# Substitution by substitution: a minibinder against an Acinetobacter DUF2158 protein

The target, a DUF2158 domain-containing protein from Acinetobacter (possibly one domain of it): MAKSKFSIGDSVYLKSGGPKMTVTNLAEKSTGRITVYTQWFVGQKANAMNAHEDSFTTEDPNPQKEISEKK

The starting design, a 91-residue minibinder: SARFRMVARRFLSTARRVDPEAAARLRFFLNRLARATELYEKRRLIFIIYRLLKRLDKKYPNHRELSFRIVTLRSNLQIMLENTEEEIAAQ

Folding the sequences together gives this model.
């Protein structure tokens, strides 16, 4: 497999924003391009997406989130 | 592949605990998929498994672990389907 920026198990975000996701698979296309597969939960439901590896980053693109106080 | 086998095994372990009948049906088709050598048969089996997973997901909408296993298996099947379709197109 060609070298990817990411590994299975990494926490990533879309560069455009959105939730923290877990990398669950990688696939190299015949062109050498690498597709990253991710999952995340909304409540009890798992959601998935995939995109070219350049769509993802390990840093939260929107770090100004309200911090909820645990009760 | 080793990853697909691991993903399928983990899915079946979870599914068996939740719905043994659905798990047995999925096991049957996953085993057939693992042994398939003909490209059109592989594609057909993947679509059958997709339908069964969709049905199982709808039947248990609040089961977190099952939801995760279904989505992981679907993602691995998507990779397999894309590879199979590339091979068909190259014929």
């Amino acid at each position: 497999m060609a070298k990817s920026k990411f590994s299975i198990g990494d926490s990533v975000y879309l560069k455009s924003g959105g939730p923290k996701m877990t990398v669950t698979n990688l696939a190299e296309k015949s062109t050498g391009r690498i597709t990253v597969y991710t999952q995340w939960f909304v409540g009890q439901k798992a959601n998935a997406m995939n995109a070219h590896e350049d769509s993802f980053t390990t840093e939260d693109p929107n770090p100004q989130k309200e911090i909820s106080e645990k009760k | 592949s080793a990853r697909f086998r691991m993903v399928a095994r983990r899915f079946l372990s979870t599914a068996r605990r939740v719905d043994p009948e659905a798990a047995a049906r999925l096991r049957f088709f996953l085993n057939r998929l693992a042994r398939a050598t003909e490209l059109y048969e592989k594609r057909r089996l993947i679509f059958i498994i997709y339908r069964l997973l969709k049905r199982l997901d709808k039947k248990y909408p609040n089961h977190r672990e099952l939801s995760f296993r279904i989505v992981t298996l679907r993602s691995n099947l998507q990779i397999m389907l894309e590879n199979t379709e590339e091979e068909i197109a190259a014929q």

The site lay mostly on the target's strands, with the binder's fourth helix resting across them. From that helix, Arg64 and Phe68 met target Phe41, Val71 and Thr72 met target Gln39, and Ile79 met target Tyr37. Binder Arg3 and Asp57 reached in from helices 1 and 3.

All structures and binding changes here were computed, and none was confirmed by measurement. Each trial edited the current lead, the best design up to that point.

## Trial 1: P61E+F68H

Binder Pro61, in a loop, grazed target Lys45, while Phe68 rested against target Gln39 and Phe41. According to the prediction, P61E+F68H made the binder worse at holding the target. The variant could not be placed reliably. A smaller, more polar ring at 68 may have covered the patch poorly, though the loop substitution could also have mattered.

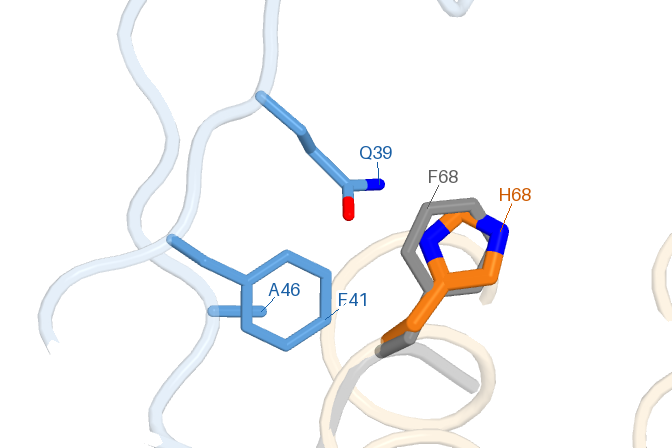
F68H beside target Gln39, Phe41 and Ala46, with the old side chain gray, the new one orange and target residues blue. Each close-up shows one of several predicted models, with close polar atoms joined by dashes; the text follows the consensus of the predictions, so the two can differ.

## Trial 2: R64Y+T72L

Binder Arg64 lay against target Phe41 and Gln44 and hydrogen-bonded to the Gly43 backbone; binder Thr72 bonded to target Gln39. The predicted effect of R64Y+T72L was to reduce binding. No dependable complex emerged. Leucine cannot replace threonine's side-chain hydrogen bond, but either substitution could have been responsible.

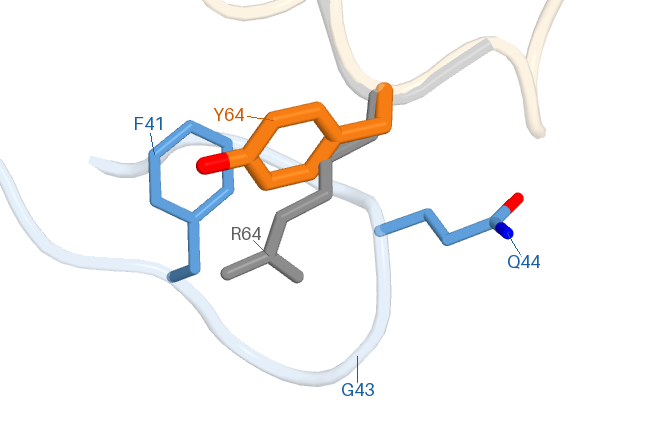
R64Y beside target Phe41, Gly43 and Gln44.

## Trial 3: S67Q

Binder Ser67 hydrogen-bonded to the backbone of target Ala46. The S67Q variant was one to drop, predicted to bind worse. Its position on the target was uncertain. Serine bonds at short range, and glutamine was probably too long for the same gap.

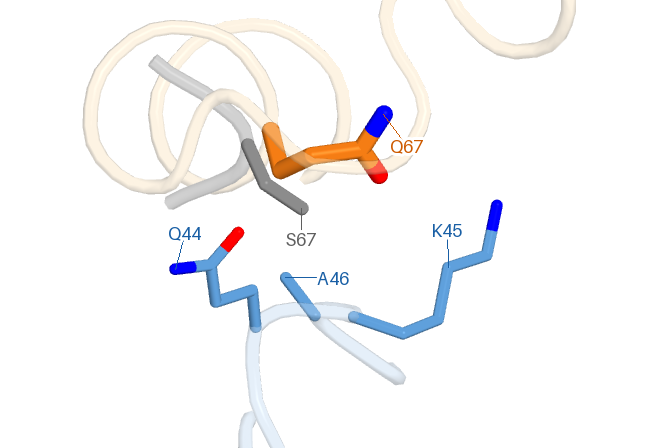
S67Q beside target Gln44, Lys45 and Ala46.

## Trial 4: E86D

Binder Glu86, late in helix 4, only brushed target Ser30. Placed in the current lead, E86D left predicted binding about where it was. The shorter aspartate made no lasting contact, suggesting that the original touch contributed little.

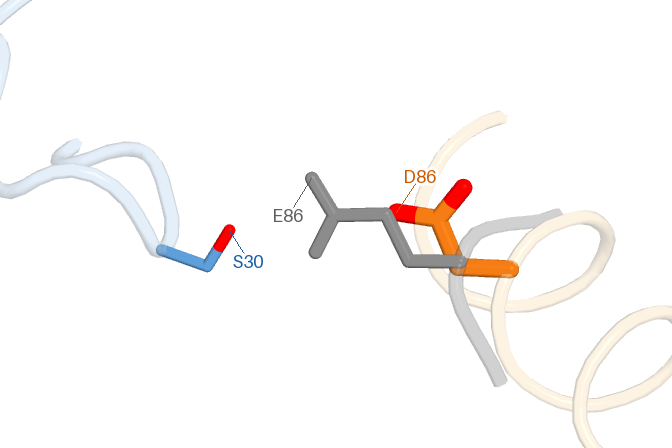
E86D beside target Ser30.

## Trial 5: E82Y

Binder Glu82, on helix 4, formed a salt bridge with target Lys29 and a hydrogen bond with target Tyr37. By the prediction, E82Y made the binder neither better nor worse at holding the target. Tyrosine leaned against Lys29 instead. Either that compensated, or the polar contacts were worth little. The starting design remained the current lead.

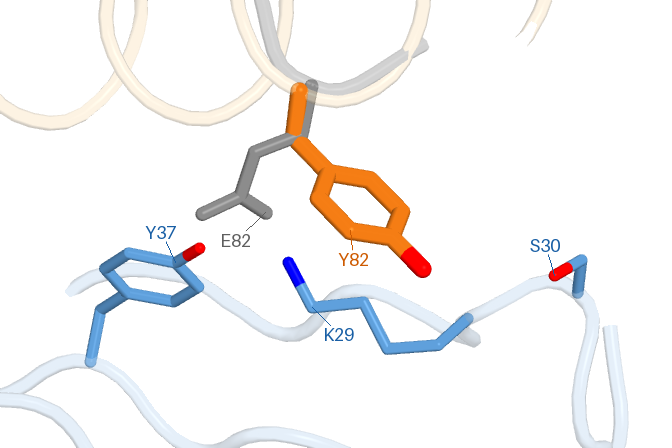
E82Y beside target Lys29, Ser30 and Tyr37.

## Trial 6: L30I+R69N

Neither binder Leu30, on helix 2, nor Arg69, on helix 4, touched the target consistently. What L30I+R69N did to predicted binding was improve it greatly, and the pair was carried forward.

The new residues made no steady contact either. Elsewhere, the backbone of binder Thr72 gained a hydrogen bond to target Asn25, and binder Val71 lost contact with target Ala48. The helix may have settled differently, but neither substitution can be credited alone.

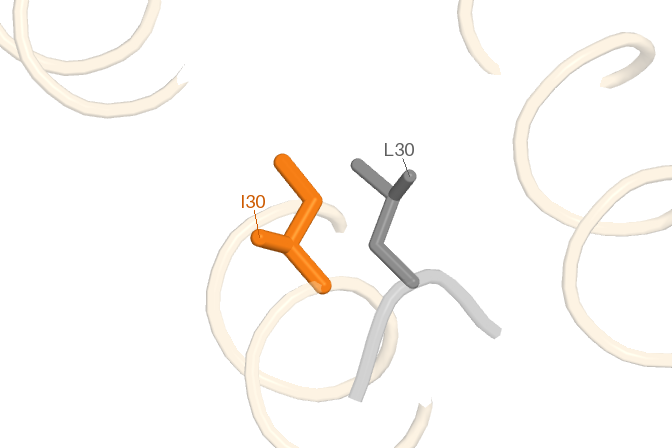
L30I, with no target residue close enough to be drawn.

## Trial 7: D57A

Binder Asp57 held target Lys45 through a salt bridge and a backbone hydrogen bond. D57A was a variant to discard, with far worse predicted binding. No trustworthy bound arrangement was found. Alanine removes the negative charge, so the pairing with Lys45 was probably an important anchor.

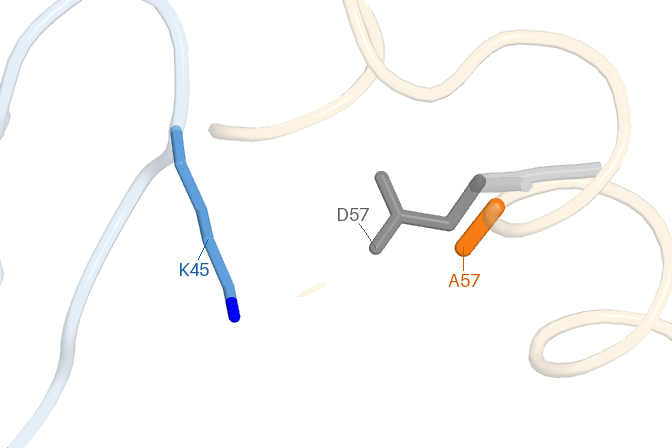
D57A beside target Lys45.

## Trial 8: N62Y+S75W

Binder Asn62, in a loop, skimmed target Gln44, and Ser75, on helix 4, lightly touched target Asn25, Tyr37 and Gln39. In the current lead, N62Y+S75W shifted predicted binding unfavorably.

Tyr62 still only skimmed Gln44. Trp75 spread over target Asn25, Tyr37, Ala48, Met49 and Asn50 and bonded to the Thr38 backbone. However, binder Arg3 and Thr72 lost their hydrogen bonds to target Asn25. The bulky ring may have disrupted more useful contacts than it added, though it was not tested alone.

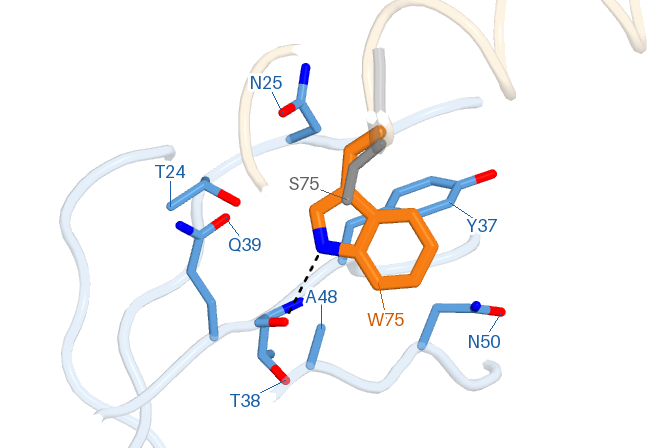
S75W among target residues including Asn25, Tyr37, Thr38, Ala48 and Asn50.

## Trial 9: M6E+E86D

Binder Met6, on helix 1, had no persistent target contact, and by now neither did Glu86. According to the prediction, M6E+E86D made the binder better at holding the target, and both were kept.

Neither new residue engaged the target, so contacts do not explain the gain. The neutral result for E86D in trial 4 points toward M6E, but that test used an earlier design.

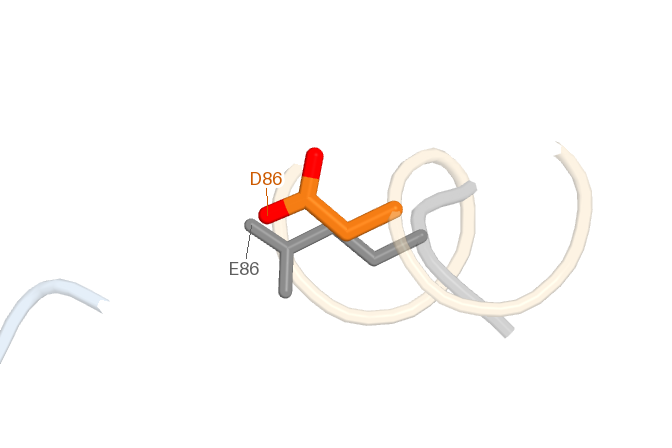
E86D, with no target residue near enough to show.

## Trial 10: R3F

Binder Arg3 lay against target Ile8 and hydrogen-bonded to target Asn25 and the Thr24 backbone. The computed effect of R3F was to reduce binding sharply. The variant had no reliable placement. A phenyl ring cannot supply arginine's hydrogen bonds, a likely reason for the loss.

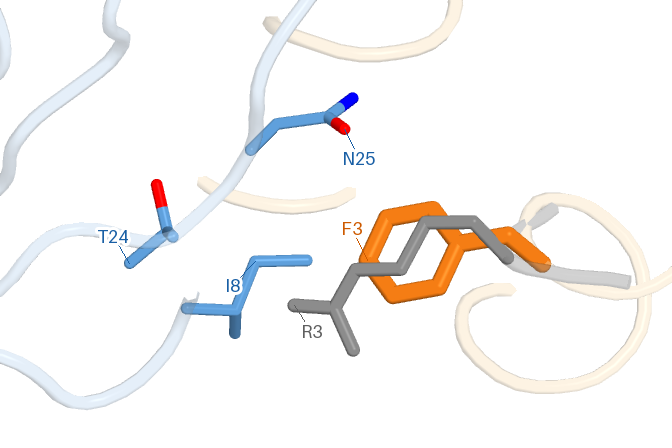
R3F beside target Ile8, Thr24 and Asn25.

## Trial 11: P61L+S75L

Binder Pro61 brushed target Gln44 and Lys45, while Ser75 grazed target Asn25, Tyr37, Gln39 and Ala48. P61L+S75L was one to drop, predicted to bind far worse.

Leu61 pressed against target Lys45, Leu75 against target Tyr37, and binder Phe68 reached target Ala46. Yet binder Thr72 again lost its backbone bond to target Asn25. As in trial 8, bulk at 75 may have displaced the helix, although both trials also altered the loop.

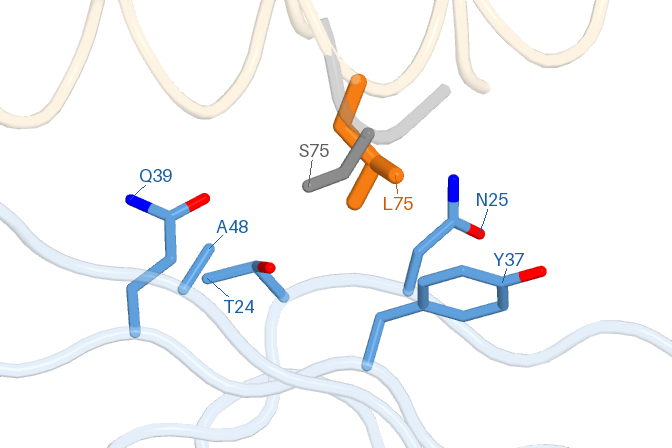
S75L among target Thr24, Asn25, Tyr37, Gln39 and Ala48.

## Trial 12: F68Q+I79S

Binder Phe68 covered target Thr24, Gln39 and Phe41, and Ile79 covered target Asn25, Ala27 and Tyr37. Introducing F68Q+I79S shifted predicted binding strongly for the worse.

Gln68 kept only Phe41, and Ser79 scarcely reached Tyr37. Binder Val71 regained target Ala48, but Arg3 left target Ile8 and Thr72 lost its backbone bonds to the target. Making both hydrophobic side chains polar probably stripped away packing that held the helix down.

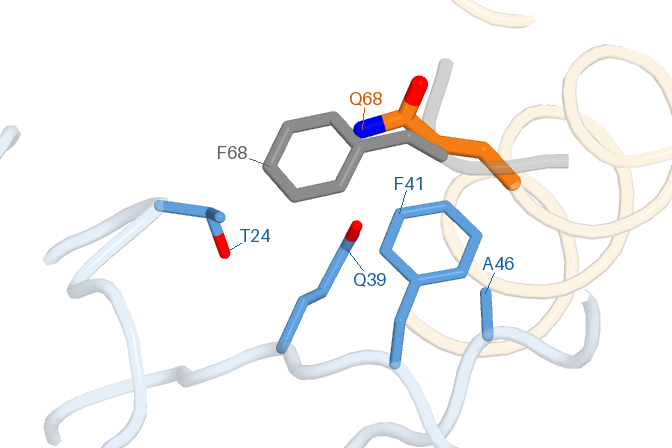
F68Q beside target Thr24, Gln39, Phe41 and Ala46.

## Trial 13: F68W

Besides covering target Thr24, Gln39 and Phe41, binder Phe68 bonded to Gln39 through its backbone. The prediction had F68W holding the target better, and it became the current lead.

Trp68 retained the Gln39 and Phe41 contacts and traded Thr24 for target Thr22 and Trp40. Binder Ser75 settled against target Tyr37, while Thr72 lost its backbone bond to target Gln39. The broader indole ring likely covered this stretch of sheet more fully.

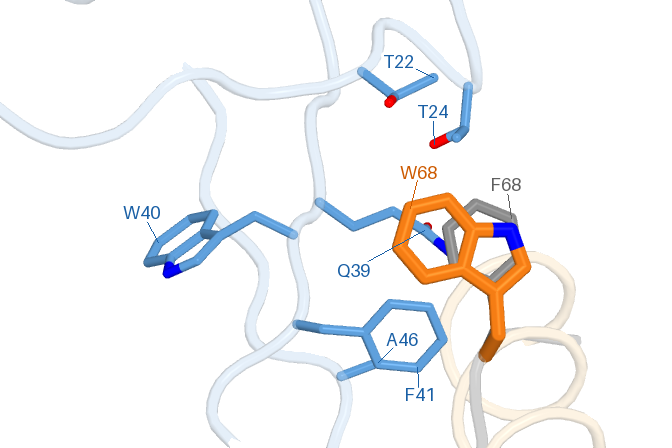
F68W among target residues including Thr22, Gln39, Trp40 and Phe41.

## Trial 14: R64K+E82H

Binder Arg64 contacted target Phe41, Gly43 and Gln44, and Glu82 paired with target Lys29. What R64K+E82H did to predicted binding was essentially nothing, and it was not kept.

Lys64 preserved the packing without the Gly43 hydrogen bond, His82 made no steady contact, and binder Ser75 eased off target Tyr37. The lost interactions seemed dispensable.

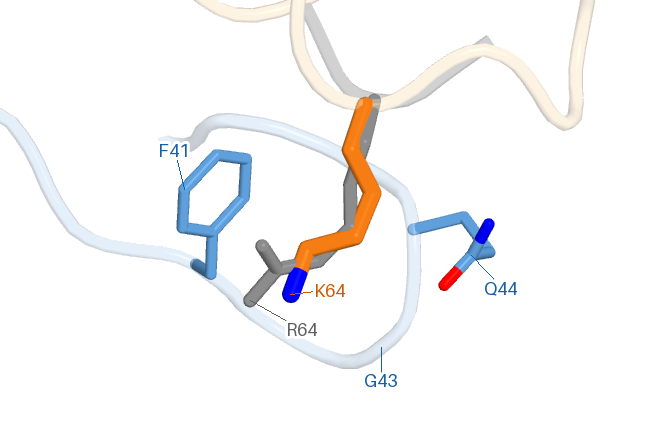
R64K beside target Phe41, Gly43 and Gln44.

## Trial 15: W68L+T72H

Binder Trp68 spanned target Thr22, Gln39, Trp40 and Phe41, while Thr72 bonded to target Asn25 and Gln39. W68L+T72H was a variant to discard, expected to bind far worse. Its bound position could not be established. Losing the broad ring, crowding position 72, or both could account for this.

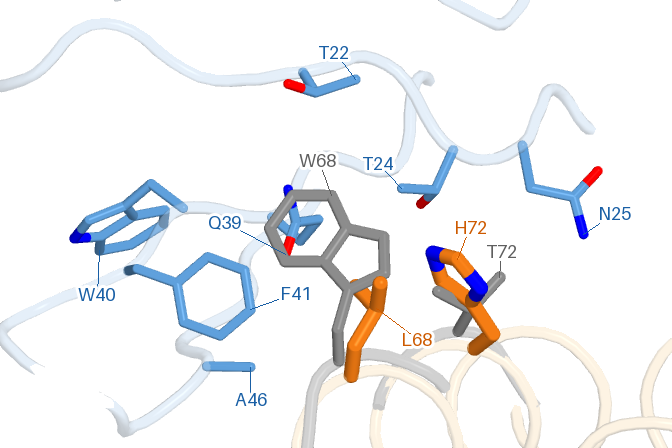
W68L+T72H among target residues including Thr22, Asn25, Gln39, Trp40 and Phe41.

## Trial 16: T72Q

Binder Thr72 bonded to target Gln39 through its side chain and to target Asn25 through its backbone. Placed in the current lead, T72Q shifted computed binding unfavorably.

Gln72 lay against target Thr24, and its backbone bonded to Gln39 instead. Binder Arg3 lost its Asn25 bond, and Ser75 its packing against target Tyr37. The longer side chain apparently disturbed a polar network that suited compact threonine.

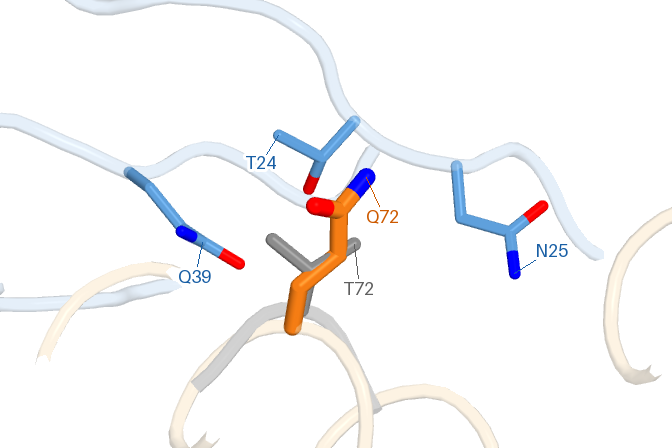
T72Q beside target Thr24, Asn25 and Gln39.

## Trial 17: W68H

Binder Trp68 lay across target Thr22, Gln39, Trp40 and Phe41. According to the prediction, W68H made the binder far worse at holding the target.

His68 hydrogen-bonded to Gln39 and touched Phe41, but no longer covered Thr22 or Trp40. Consistent with the other variants at 68, a large hydrophobic face seemed to matter more than a polar group.

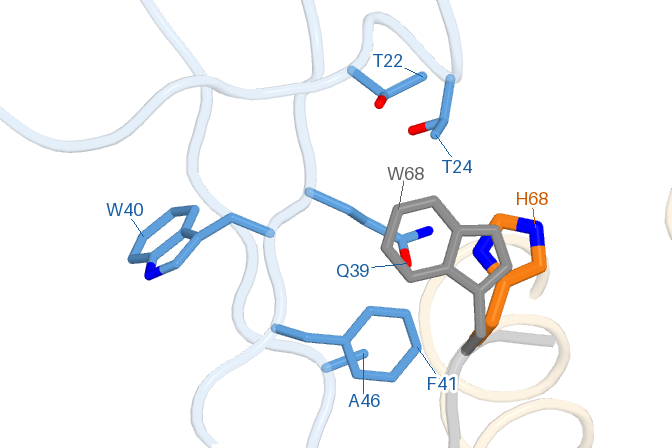
W68H among target residues including Thr22, Gln39, Trp40 and Phe41.

## Trial 18: R64L+I79A

Binder Arg64 met target Phe41, Gly43 and Gln44, while Ile79 sat over target Asn25, Ala27 and Tyr37. The modelled effect of R64L+I79A was to reduce binding.

Leu64 lost the Gly43 bond but kept its packing, and Ala79 reached only Tyr37. Binder Arg3 and Thr72 lost their bonds to target Asn25, and Asn62 its bond to target Gln44, although Thr72 regained a backbone bond to target Gln39. Since trial 14 tolerated losing the Gly43 bond, shrinking 79 is a plausible cause, but so is removing the charge at 64.

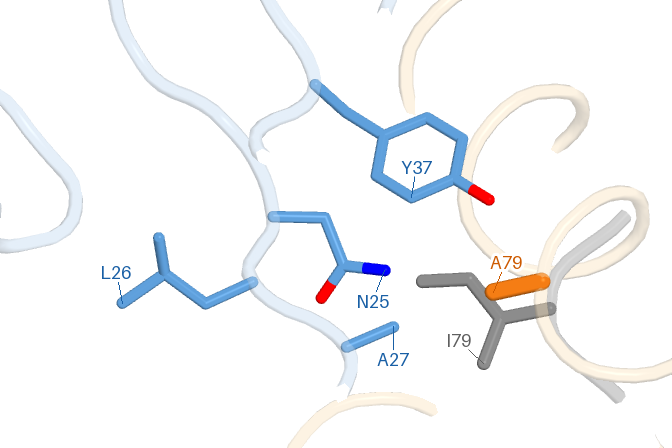
I79A beside target Asn25, Leu26, Ala27 and Tyr37.

## Trial 19: E82L

Binder Glu82 still formed its salt bridge with target Lys29. E82L brought no predicted gain or loss and was not kept. Leu82 just brushed target Tyr37, and binder Ser75 stopped packing there. As with tyrosine and histidine at 82, the salt bridge appeared optional.

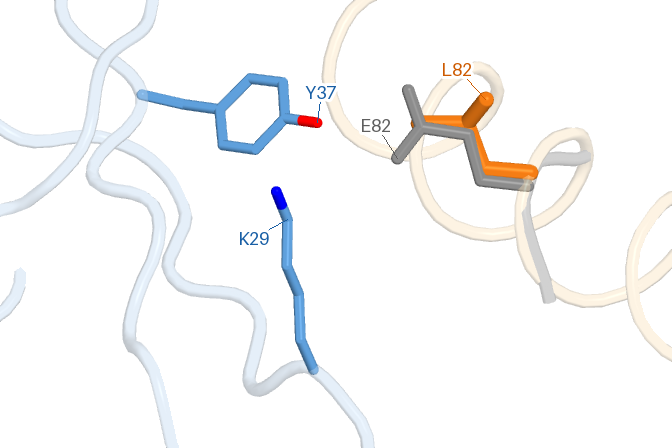
E82L beside target Lys29 and Tyr37.

## The final design: M6E+L30I+F68W+R69N+E86D

The best design came from trial 13 and was predicted to bind far better than the start, with a confidently modelled interface.

Its sequence: SARFREVARRFLSTARRVDPEAAARLRFFINRLARATELYEKRRLIFIIYRLLKRLDKKYPNHRELSWNIVTLRSNLQIMLENTEDEIAAQ

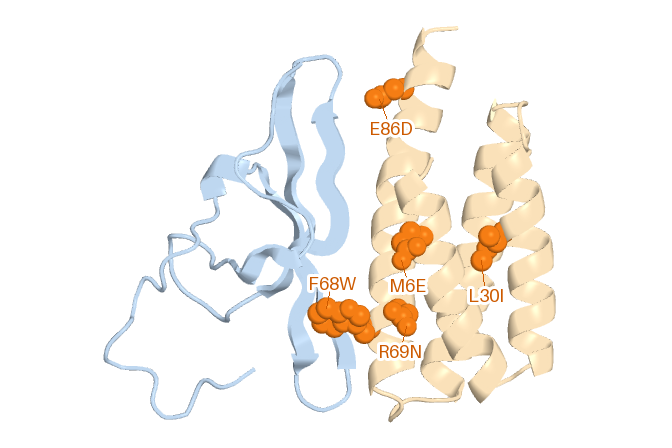
The final complex, with the target pale blue, the binder pale orange and side chains that differ from the start as orange spheres.

## What this target wants from a binder

The predictions favor a helix laid across the strands with a broad aromatic side chain at binder position 68. Tryptophan, covering target Thr22, Gln39, Trp40 and Phe41, did best. A substantial hydrophobic residue at 79, over target Ala27 and Tyr37, also appears useful, though it was changed only in paired substitutions.

Around that packing, they favor polar groups of suitable reach: Arg3 for target Thr24 and Asn25, Asp57 for target Lys45, short Ser67 for the target's Ala46 backbone, and compact Thr72 for target Asn25 and Gln39. Binder Val71 and Asn76 also contact the site but were never varied. Position 64 tolerated lysine, and 82 accepted quite different side chains. Residues off the interface deserve attention too, since L30I+R69N and M6E+E86D improved predicted binding without steady contacts of their own.

The predictions argue against smaller or more polar residues at 68, removing the charges at 3 or 57, lengthening 67 or 72, and probably adding bulk at 75. Every variant seen to lose the hydrogen bonds to target Asn25 fared worse, even when it gained contacts elsewhere.